# A minibinder at the surface of a Providencia acetyltransferase

The target is dTDP-fucosamine acetyltransferase from Providencia, or possibly one domain of it: MSVRASIESLPWESEFFHRSTAKLNFTGDNLETLLAYQINEYDIVQAKVAASETQLIDDLAGMGFSFVEGEIDFALTIGTENAYLKAGLTAEDRIVVAQVDDIPTLRQAAESVFSKSRFRAPWYRDGDSGQFYALWIEKSVLGTFDHTCLLIKDASGAILGFVSLRHLDAETARVGLLAKMPEAKGQGVGRKLMSAAFNWCVEHQKRQLNVATQISNVAALNLYSRSGAAIVSTAYWLYRGQHDSI

The starting design is a 72-residue minibinder: MKKTPLEIIREFVKLMAKSGKNPSKVPNAFEEFKEFMKQFPDLTDEQIEEALKIFKEVARDWKALDDNEHQH

In silico complex, binder last:
Amino acid sequence: MSVRASIESLPWESEFFHRSTAKLNFTGDNLETLLAYQINEYDIVQAKVAASETQLIDDLAGMGFSFVEGEIDFALTIGTENAYLKAGLTAEDRIVVAQVDDIPTLRQAAESVFSKSRFRAPWYRDGDSGQFYALWIEKSVLGTFDHTCLLIKDASGAILGFVSLRHLDAETARVGLLAKMPEAKGQGVGRKLMSAAFNWCVEHQKRQLNVATQISNVAALNLYSRSGAAIVSTAYWLYRGQHDSI
Amino acid sequence: MKKTPLEIIREFVKLMAKSGKNPSKVPNAFEEFKEFMKQFPDLTDEQIEEALKIFKEVARDWKALDDNEHQH
Repeated sequence: MSVRASIESLPWESEFFHRSTAKLNFTGDNLETLLAYQINEYDIVQAKVAASETQLIDDLAGMGFSFVEGEIDFALTIGTENAYLKAGLTAEDRIVVAQVDDIPTLRQAAESVFSKSRFRAPWYRDGDSGQFYALWIEKSVLGTFDHTCLLIKDASGAILGFVSLRHLDAETARVGLLAKMPEAKGQGVGRKLMSAAFNWCVEHQKRQLNVATQISNVAALNLYSRSGAAIVSTAYWLYRGQHDSI
Repeated sequence: MKKTPLEIIREFVKLMAKSGKNPSKVPNAFEEFKEFMKQFPDLTDEQIEEALKIFKEVARDWKALDDNEHQH
């Protein structure tokens, strides 16, 4: 049994995480039989595999890849009645665009809230996940990763949560990061954030909003399902990397 | 009006998205950005050069974002 793939070096990730990193591509041109020496050139080789590709998953496991995390992708149709999201915001809620002065607060929150991800031990160091997502939200406020970051504030001006968004084309948008602030009190902050994202999509003539989360994040799975989003794909992340040998 | 490199990049992103293009996936994004910058008559040559330099780094960031396009 052999795996046919191409290996793509990931210089940005290699620099950020201080570990030489590559990913496998299973489609496209120049697929070759994957050999151990090619994988061994890197500290980490990543593979994202559709959950239905059980033979490929087994073959990668036979080559020393380990399960890391699952991913579920959702699509929410915009422009149909959505009673759940329509009722998600009150007159007391304020939706604002995050500003540069918000970055320190948002970075600290993202570092805490996103401390668990596929950037986990034994492949990554403690804090790597949080630092990655702190960088993500900072650049989203600047508009150079995701294109905007919306905040929900209460009547006192306290930030309840944030959601970053980007355009994928004229009719499709994507949620980047969505989180309740760690200290926020009250219920339904996730629903408020999804309602804000939905309204943003209506304002920008979007017909679809894409959002994904890790299979381990049950709260997000429930939020997206209750918001009326449909599951469109499922995948597993597998890594092969240098770690303690016994 | 003085615009920062980041403000110019944000405007470029908005225009591309509104025209149905994702700037991170445009084959010649750097050349399209250079053409876009001609719409800002108040820019000096030094400001143009700075914006192009920053745009190259932003485009590299977009590649990494596309590779890590999962959410919480």

The site has three parts. Binder helix 1 lies along a flank that includes target L142, H147 and H167. Helix 3 crosses an aromatic patch of target W12, F132, W136 and F145, bordered by the positively charged K139, R166 and R174. The binder's C-terminal tail reaches toward target F114 and Y133.

All structures and binding outcomes here are computed predictions, and none has been measured in an experiment. Each step applies changes to the best binder so far, called the parent sequence, and they carry forward only if the result ranks higher.

## Helix 1, helix 3 and the tail

Step 1 changes L to Q at position 6, A to L at position 17, R to M at position 60 and L to Y at position 65. The design ranks far lower. In the parent, binder A17 rests against target H167, binder R60 pairs with target E15, and binder L65 sits on the aromatic patch. The variant cannot be placed reliably on the target, so there are no new contacts to explain the drop.

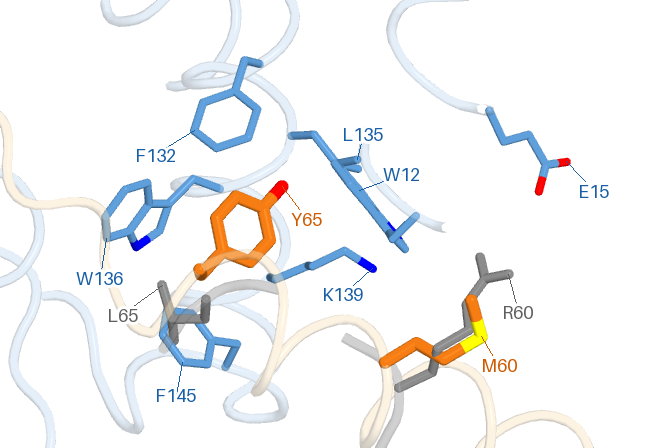
L to Y at position 65 and R to M at position 60 near target W12, E15 and F145, with old side chains gray, new ones orange and target residues blue. Only one of the repeated predictions is pictured each time, with dashes for its possible hydrogen bonds; the description keeps to bonds found in a majority of the models.

Step 2 changes K to L at position 18 and Q to N at position 71. The pair is predicted to be beneficial and enters the parent sequence. Binder K18 has no stable partner, whereas L18 packs against target H167 and forms a backbone hydrogen bond with target A170. Binder N71 gives up the glutamine's packing with target R174 and G176 and only grazes Y133. The added helix 1 contacts are a plausible cause, though neither change is tested alone.

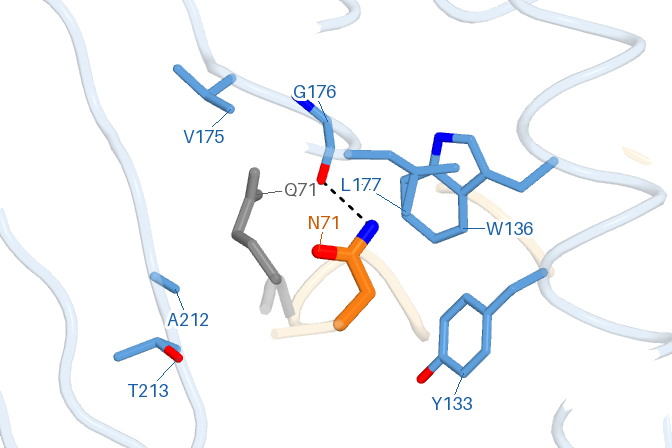
Q to N at position 71, with target Y133, W136 and G176.

## Helix 3 along the aromatic patch

With W to Y at position 62 and L to V at position 65 in step 3, the modelled interaction gets weaker. Binder Y62 still meets target F145 but lacks the tryptophan's hydrogen bond to the target T144 backbone. Binder L65 spans target F132, W136, K139 and F145, while the shorter valine reaches only F145. Either loss could matter.

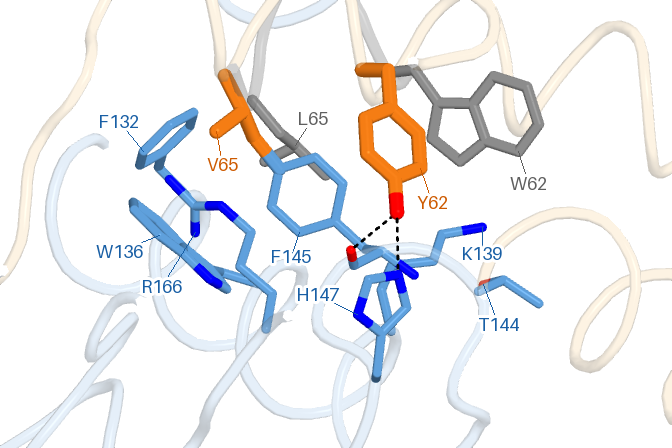
L to V at position 65 and W to Y at position 62, with target W136, T144 and F145.

Step 4, K to G at position 63 and D to L at position 67, is predicted to be neutral, so the parent stays. Glycine removes a salt bridge to target E8. Leucine replaces an acid lying close to the acidic target E13 and packs against E13, F119 and F132. Loss and gain may cancel, although the binder also shifts on the target.

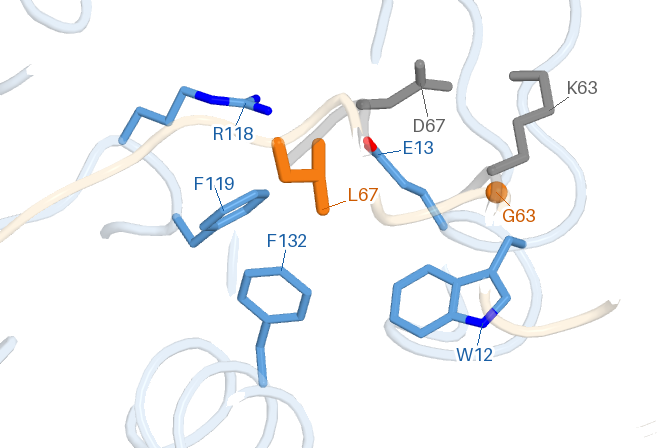
D to L at position 67 and K to G at position 63 near target W12, E13 and F119, with the old binder laid onto the new pose.

In step 5, L to R at position 65 and D to K at position 66 give a design that ranks lower. Binder R65 hydrogen bonds to the target F145 backbone but leaves most of the patch and sits near target R166. Binder K66 loses the aspartate's salt bridge to that same arginine. Added positive charge probably suits this basic border poorly.

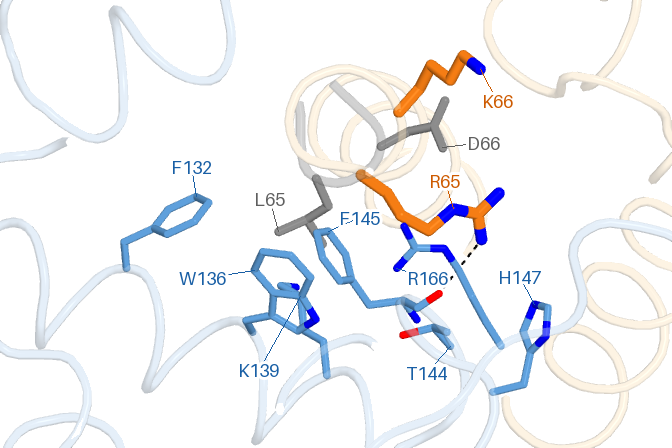
L to R at position 65 and D to K at position 66, with target W136, F145 and R166.

## The tail and binder position 65

Step 6 changes I to V at position 9 and H to Q at position 72. The modelled interaction gets stronger, and this design becomes the parent sequence. Either residue at binder position 9 only brushes target T144. Binder Q72 keeps the histidine's contacts with target L177 and T213, and trades those with L178 and Q214 for packing against F114 and a hydrogen bond to the G176 backbone. A flexible amide may fit here better than a ring.

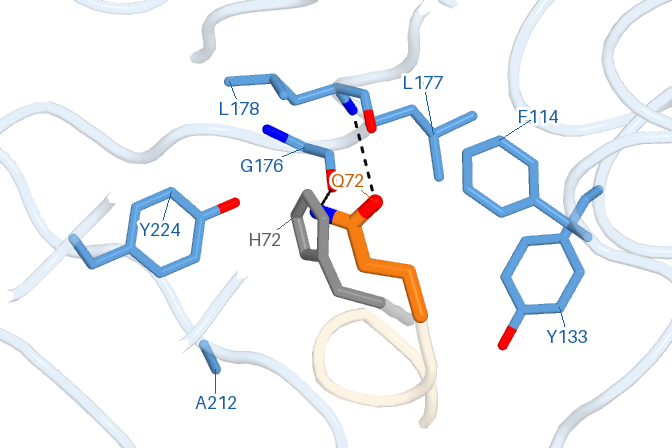
H to Q at position 72, with target F114, G176 and L177.

Step 7 combines D to M at position 61 with L to E at position 65 and is predicted to be strongly deleterious. Binder M61 gains packing but loses the aspartate's hydrogen bond to target W12 and salt bridge to K139. Binder E65 pairs with target R166 and R174 while leaving F132, W136 and K139. The new salt bridges apparently cannot replace what is lost.

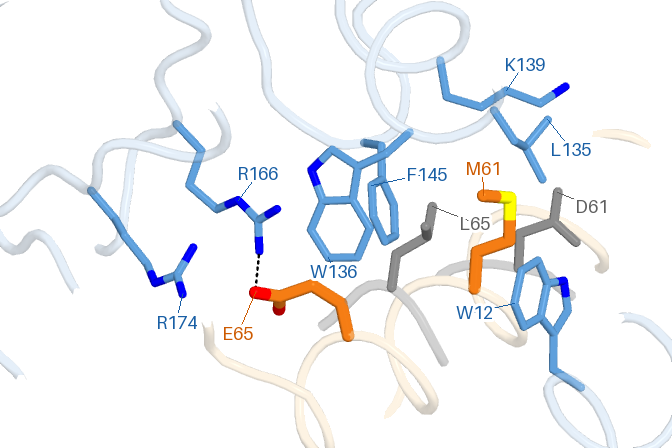
L to E at position 65 and D to M at position 61, with target W12, K139, R166 and R174.

After L to K at position 65 and Q to H at position 72 in step 8, the design ranks far lower. Binder K65 keeps only target F145 from the leucine's partners and brings a like charge next to R166. Binder H72 still bonds to target G176 but lacks the glutamine's contacts with F114, L177 and T213. Both the patch and the tail seem to suffer.

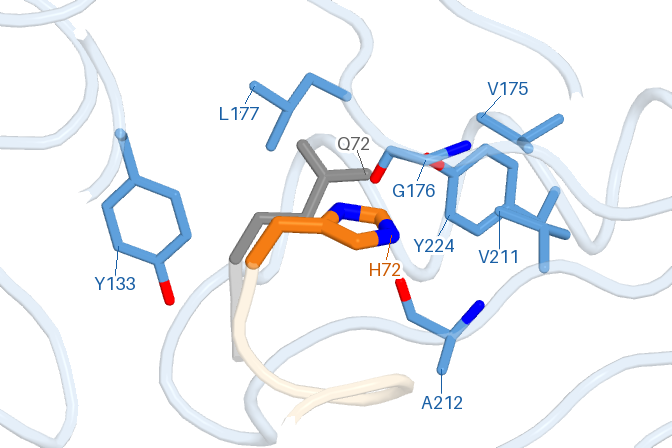
Q to H at position 72, with target Y133, G176 and L177.

Step 9 brings L to Y at position 65 and E to Q at position 69, which together are predicted to be neutral and are not kept. Binder Y65 retains the leucine's partners, adds target W12 and L135, and hydrogen bonds to the F132 backbone. Binder Q69 loses salt bridges to target R166 and R174, perhaps offsetting that gain. Tyrosine can thus be accommodated, and may not by itself explain step 1.

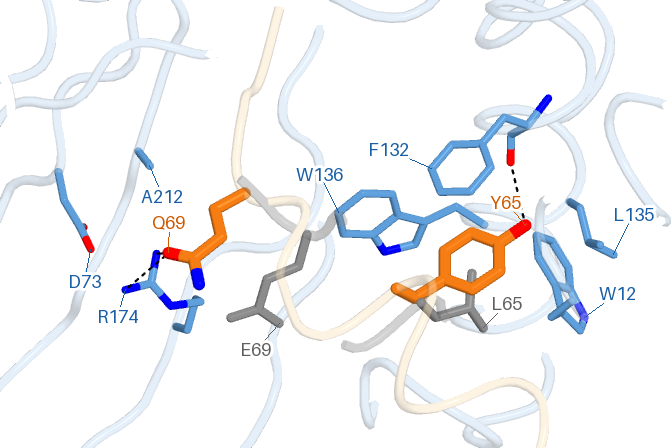
L to Y at position 65 and E to Q at position 69, with target F132, W136 and R174.

## The flank and the surroundings of target R118

Step 10 changes L to Y at position 6 and W to F at position 62. The design ranks about the same, and the parent stands. Binder Y6 packs against target L142 and T144, which leucine only skims, but binder R10 loses its packing with target L142. Binder F62 meets target F145 and R166 just as tryptophan does, suggesting that a smaller ring can serve.

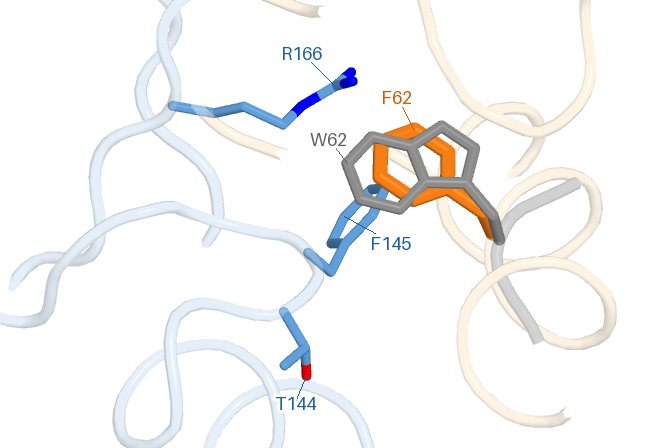
W to F at position 62, with target T144, F145 and R166.

In step 11, K to I at position 14 and N to D at position 71 are predicted to be deleterious. Binder I14 keeps the lysine's contact with target H147 but loses H167. Binder D71 stays beside target R118 and Y133 and gains a salt bridge to the arginine, yet its charge lies close to target E71. That repulsion, or the lost packing, may outweigh the new pair.

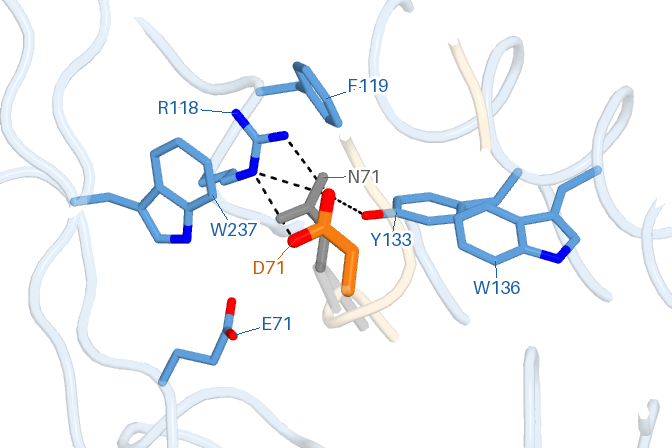
N to D at position 71, with target E71, R118 and Y133.

With L to E at position 18 and W to F at position 62 in step 12, the modelled interaction is essentially unchanged, and the parent is retained. Binder E18 stops packing against target H167 but preserves the backbone hydrogen bond to A170, which may matter more than the side chain. Binder F62 again matches the tryptophan's contacts.

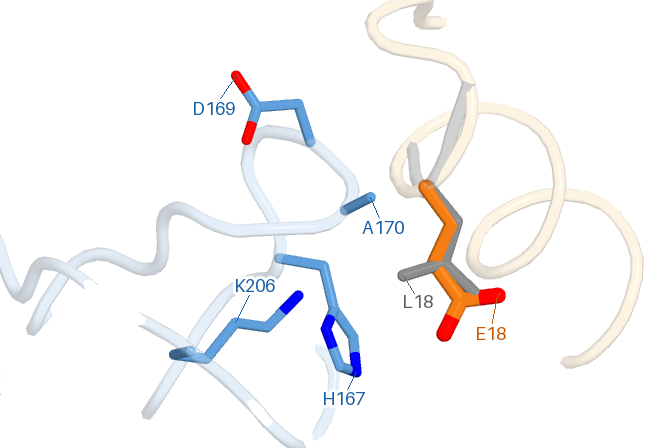
L to E at position 18, with target H167, D169 and A170.

## From the aromatic patch to the tail

Step 13 changes K to M at position 14, D to S at position 61, A to L at position 64 and L to G at position 65. The modelled interaction gets much weaker. Binder M14 keeps the lysine's partners, and binder L64 adds packing with target E13 and F145. However, serine loses the aspartate's polar bonds to target W12 and K139, and glycine has no side chain to cover the patch. These losses are the likeliest causes.

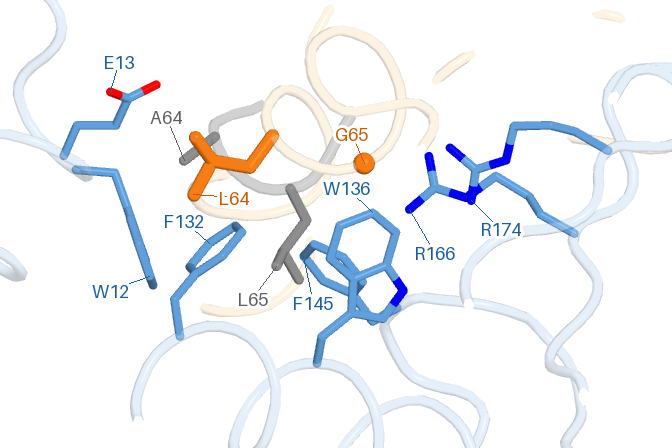
L to G at position 65 and A to L at position 64, with target W12, W136 and F145.

Step 14, L to R at position 18 and L to V at position 65, ranks lower. Binder R18 preserves the leucine's contacts with target H167 and A170. Binder V65 touches target W136, F145 and R166 but no longer reaches F132 or K139. As in step 3, valine appears too short for the patch.

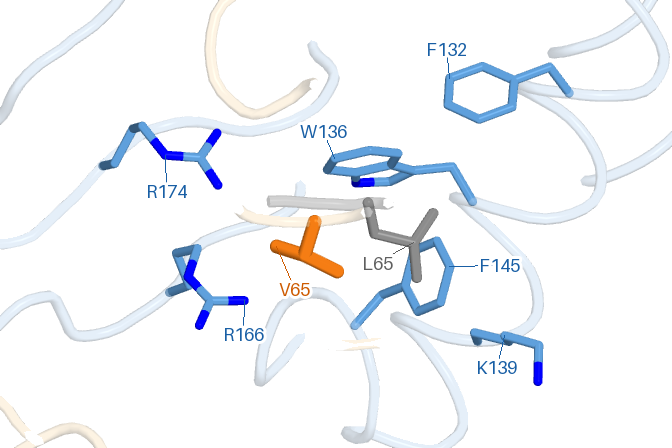
L to V at position 65, with target F132, W136, K139 and F145.

In step 15, L to K at position 18 and Q to F at position 72 are predicted to be strongly deleterious. Binder K18 still touches target H167 but loses the backbone bond to A170, and binder K14 loses its packing too. Binder F72 exchanges target F114 for Y133, and its ring cannot supply the hydrogen bond to target G176. The binder seems to loosen at both ends of the site.

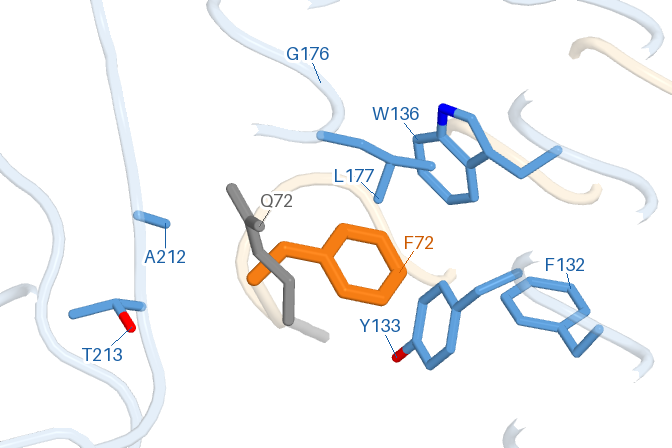
Q to F at position 72, with target Y133, G176 and L177.

Step 16 pairs L to Y at position 6 with E to R at position 69, and the modelled interaction gets weaker. Binder Y6 rests on target T144. Binder R69 puts positive charge beside target R166 and R174, where glutamate makes salt bridges, and binder Q72 loses target L177 and T213. Since the tyrosine is tolerated in step 10, the charge reversal is the more probable cause.

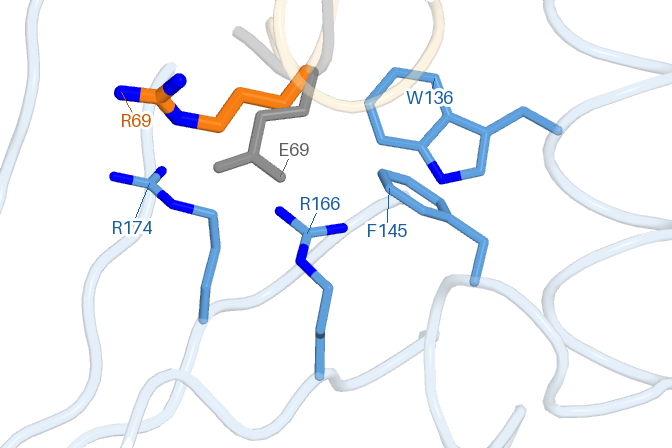
E to R at position 69, with target W136, R166 and R174.

## Helix 1 and binder position 66

Step 17 changes R to K at position 10, L to F at position 18, L to F at position 65 and D to E at position 66. The result ranks lower. Binder F65 extends the leucine's packing to target W12 and L135. Meanwhile, binder K10 and F18 lose hydrogen bonds to the backbones of target L142 and A170, respectively, and binder E66 lacks the salt bridge to target R166. Broader packing may not compensate for these polar losses.

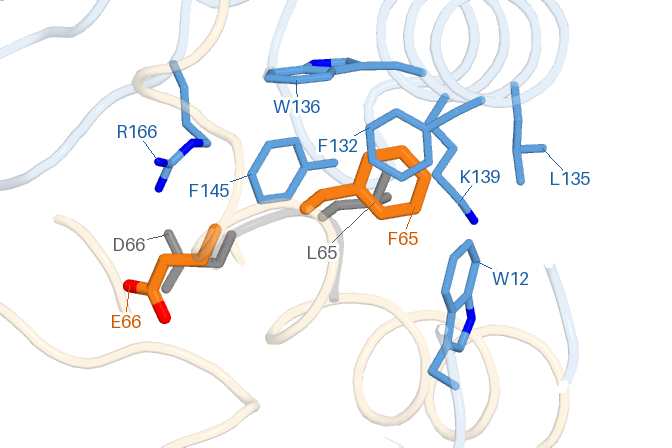
L to F at position 65 and D to E at position 66, with target W12, F145 and R166.

Step 18 changes A to G at position 17, F to E at position 30, R to K at position 60 and D to Y at position 66. The design ranks higher and becomes the parent sequence. Binder G17 loses the alanine's packing with target H167 but keeps its backbone bond to D169. Binder V13 gains contacts with target T144 and H147, perhaps because glycine lets the helix settle differently. Binder Y66 stays on target F145 and packs against R166 in place of a salt bridge. Binder E30 and K60, like the residues they replace, make little or no contact. The credit cannot be assigned to any one change.

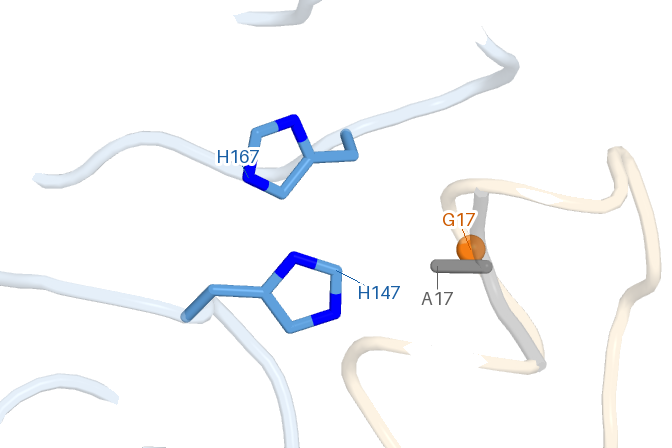
A to G at position 17, with target H147 and H167.

## The whole interface

The best design carries the changes from steps 2, 6 and 18 and ranks far higher than the start: MKKTPLEIVREFVKLMGLSGKNPSKVPNAEEEFKEFMKQFPDLTDEQIEEALKIFKEVAKDWKALYDNEHNQ

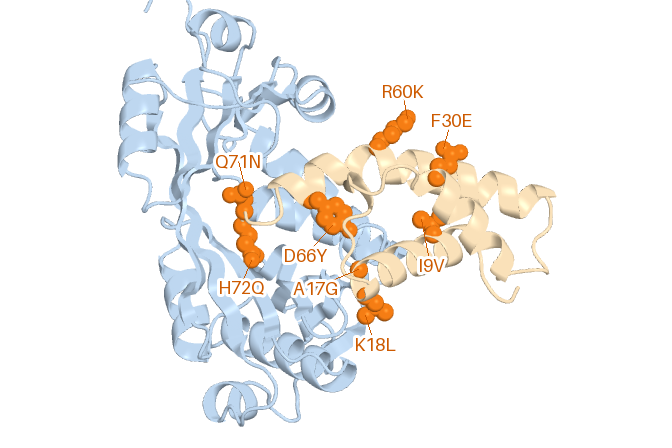
The final complex, with the target pale blue, the binder pale orange and side chains that differ from the start as orange spheres.

Because changes always come in groups, the preferences of single positions are inferences. On helix 3, the predictions favor a hydrophobic side chain at binder position 65 that spans target F132, W136 and F145. Leucine serves well, while aromatic rings fit without a demonstrated advantage. The favored designs surround it with binder D61, bonded to target W12 and K139, an aromatic residue at binder position 62, and binder Y66 and E69 against target R166.

In the tail, the predictions favor an uncharged asparagine at binder position 71 and a glutamine at 72 that hydrogen bonds to the target backbone. On helix 1, they favor binder R10 bonding to target L142, binder K14 lying against target H167, and residues such as glycine and leucine at binder positions 17 and 18 that preserve backbone pairing with target D169 and A170.

The predictions argue against small or charged residues at binder position 65, positive charge facing target R166 and R174, and giving up the polar bonds of binder positions 61 and 72 in exchange for hydrophobic packing.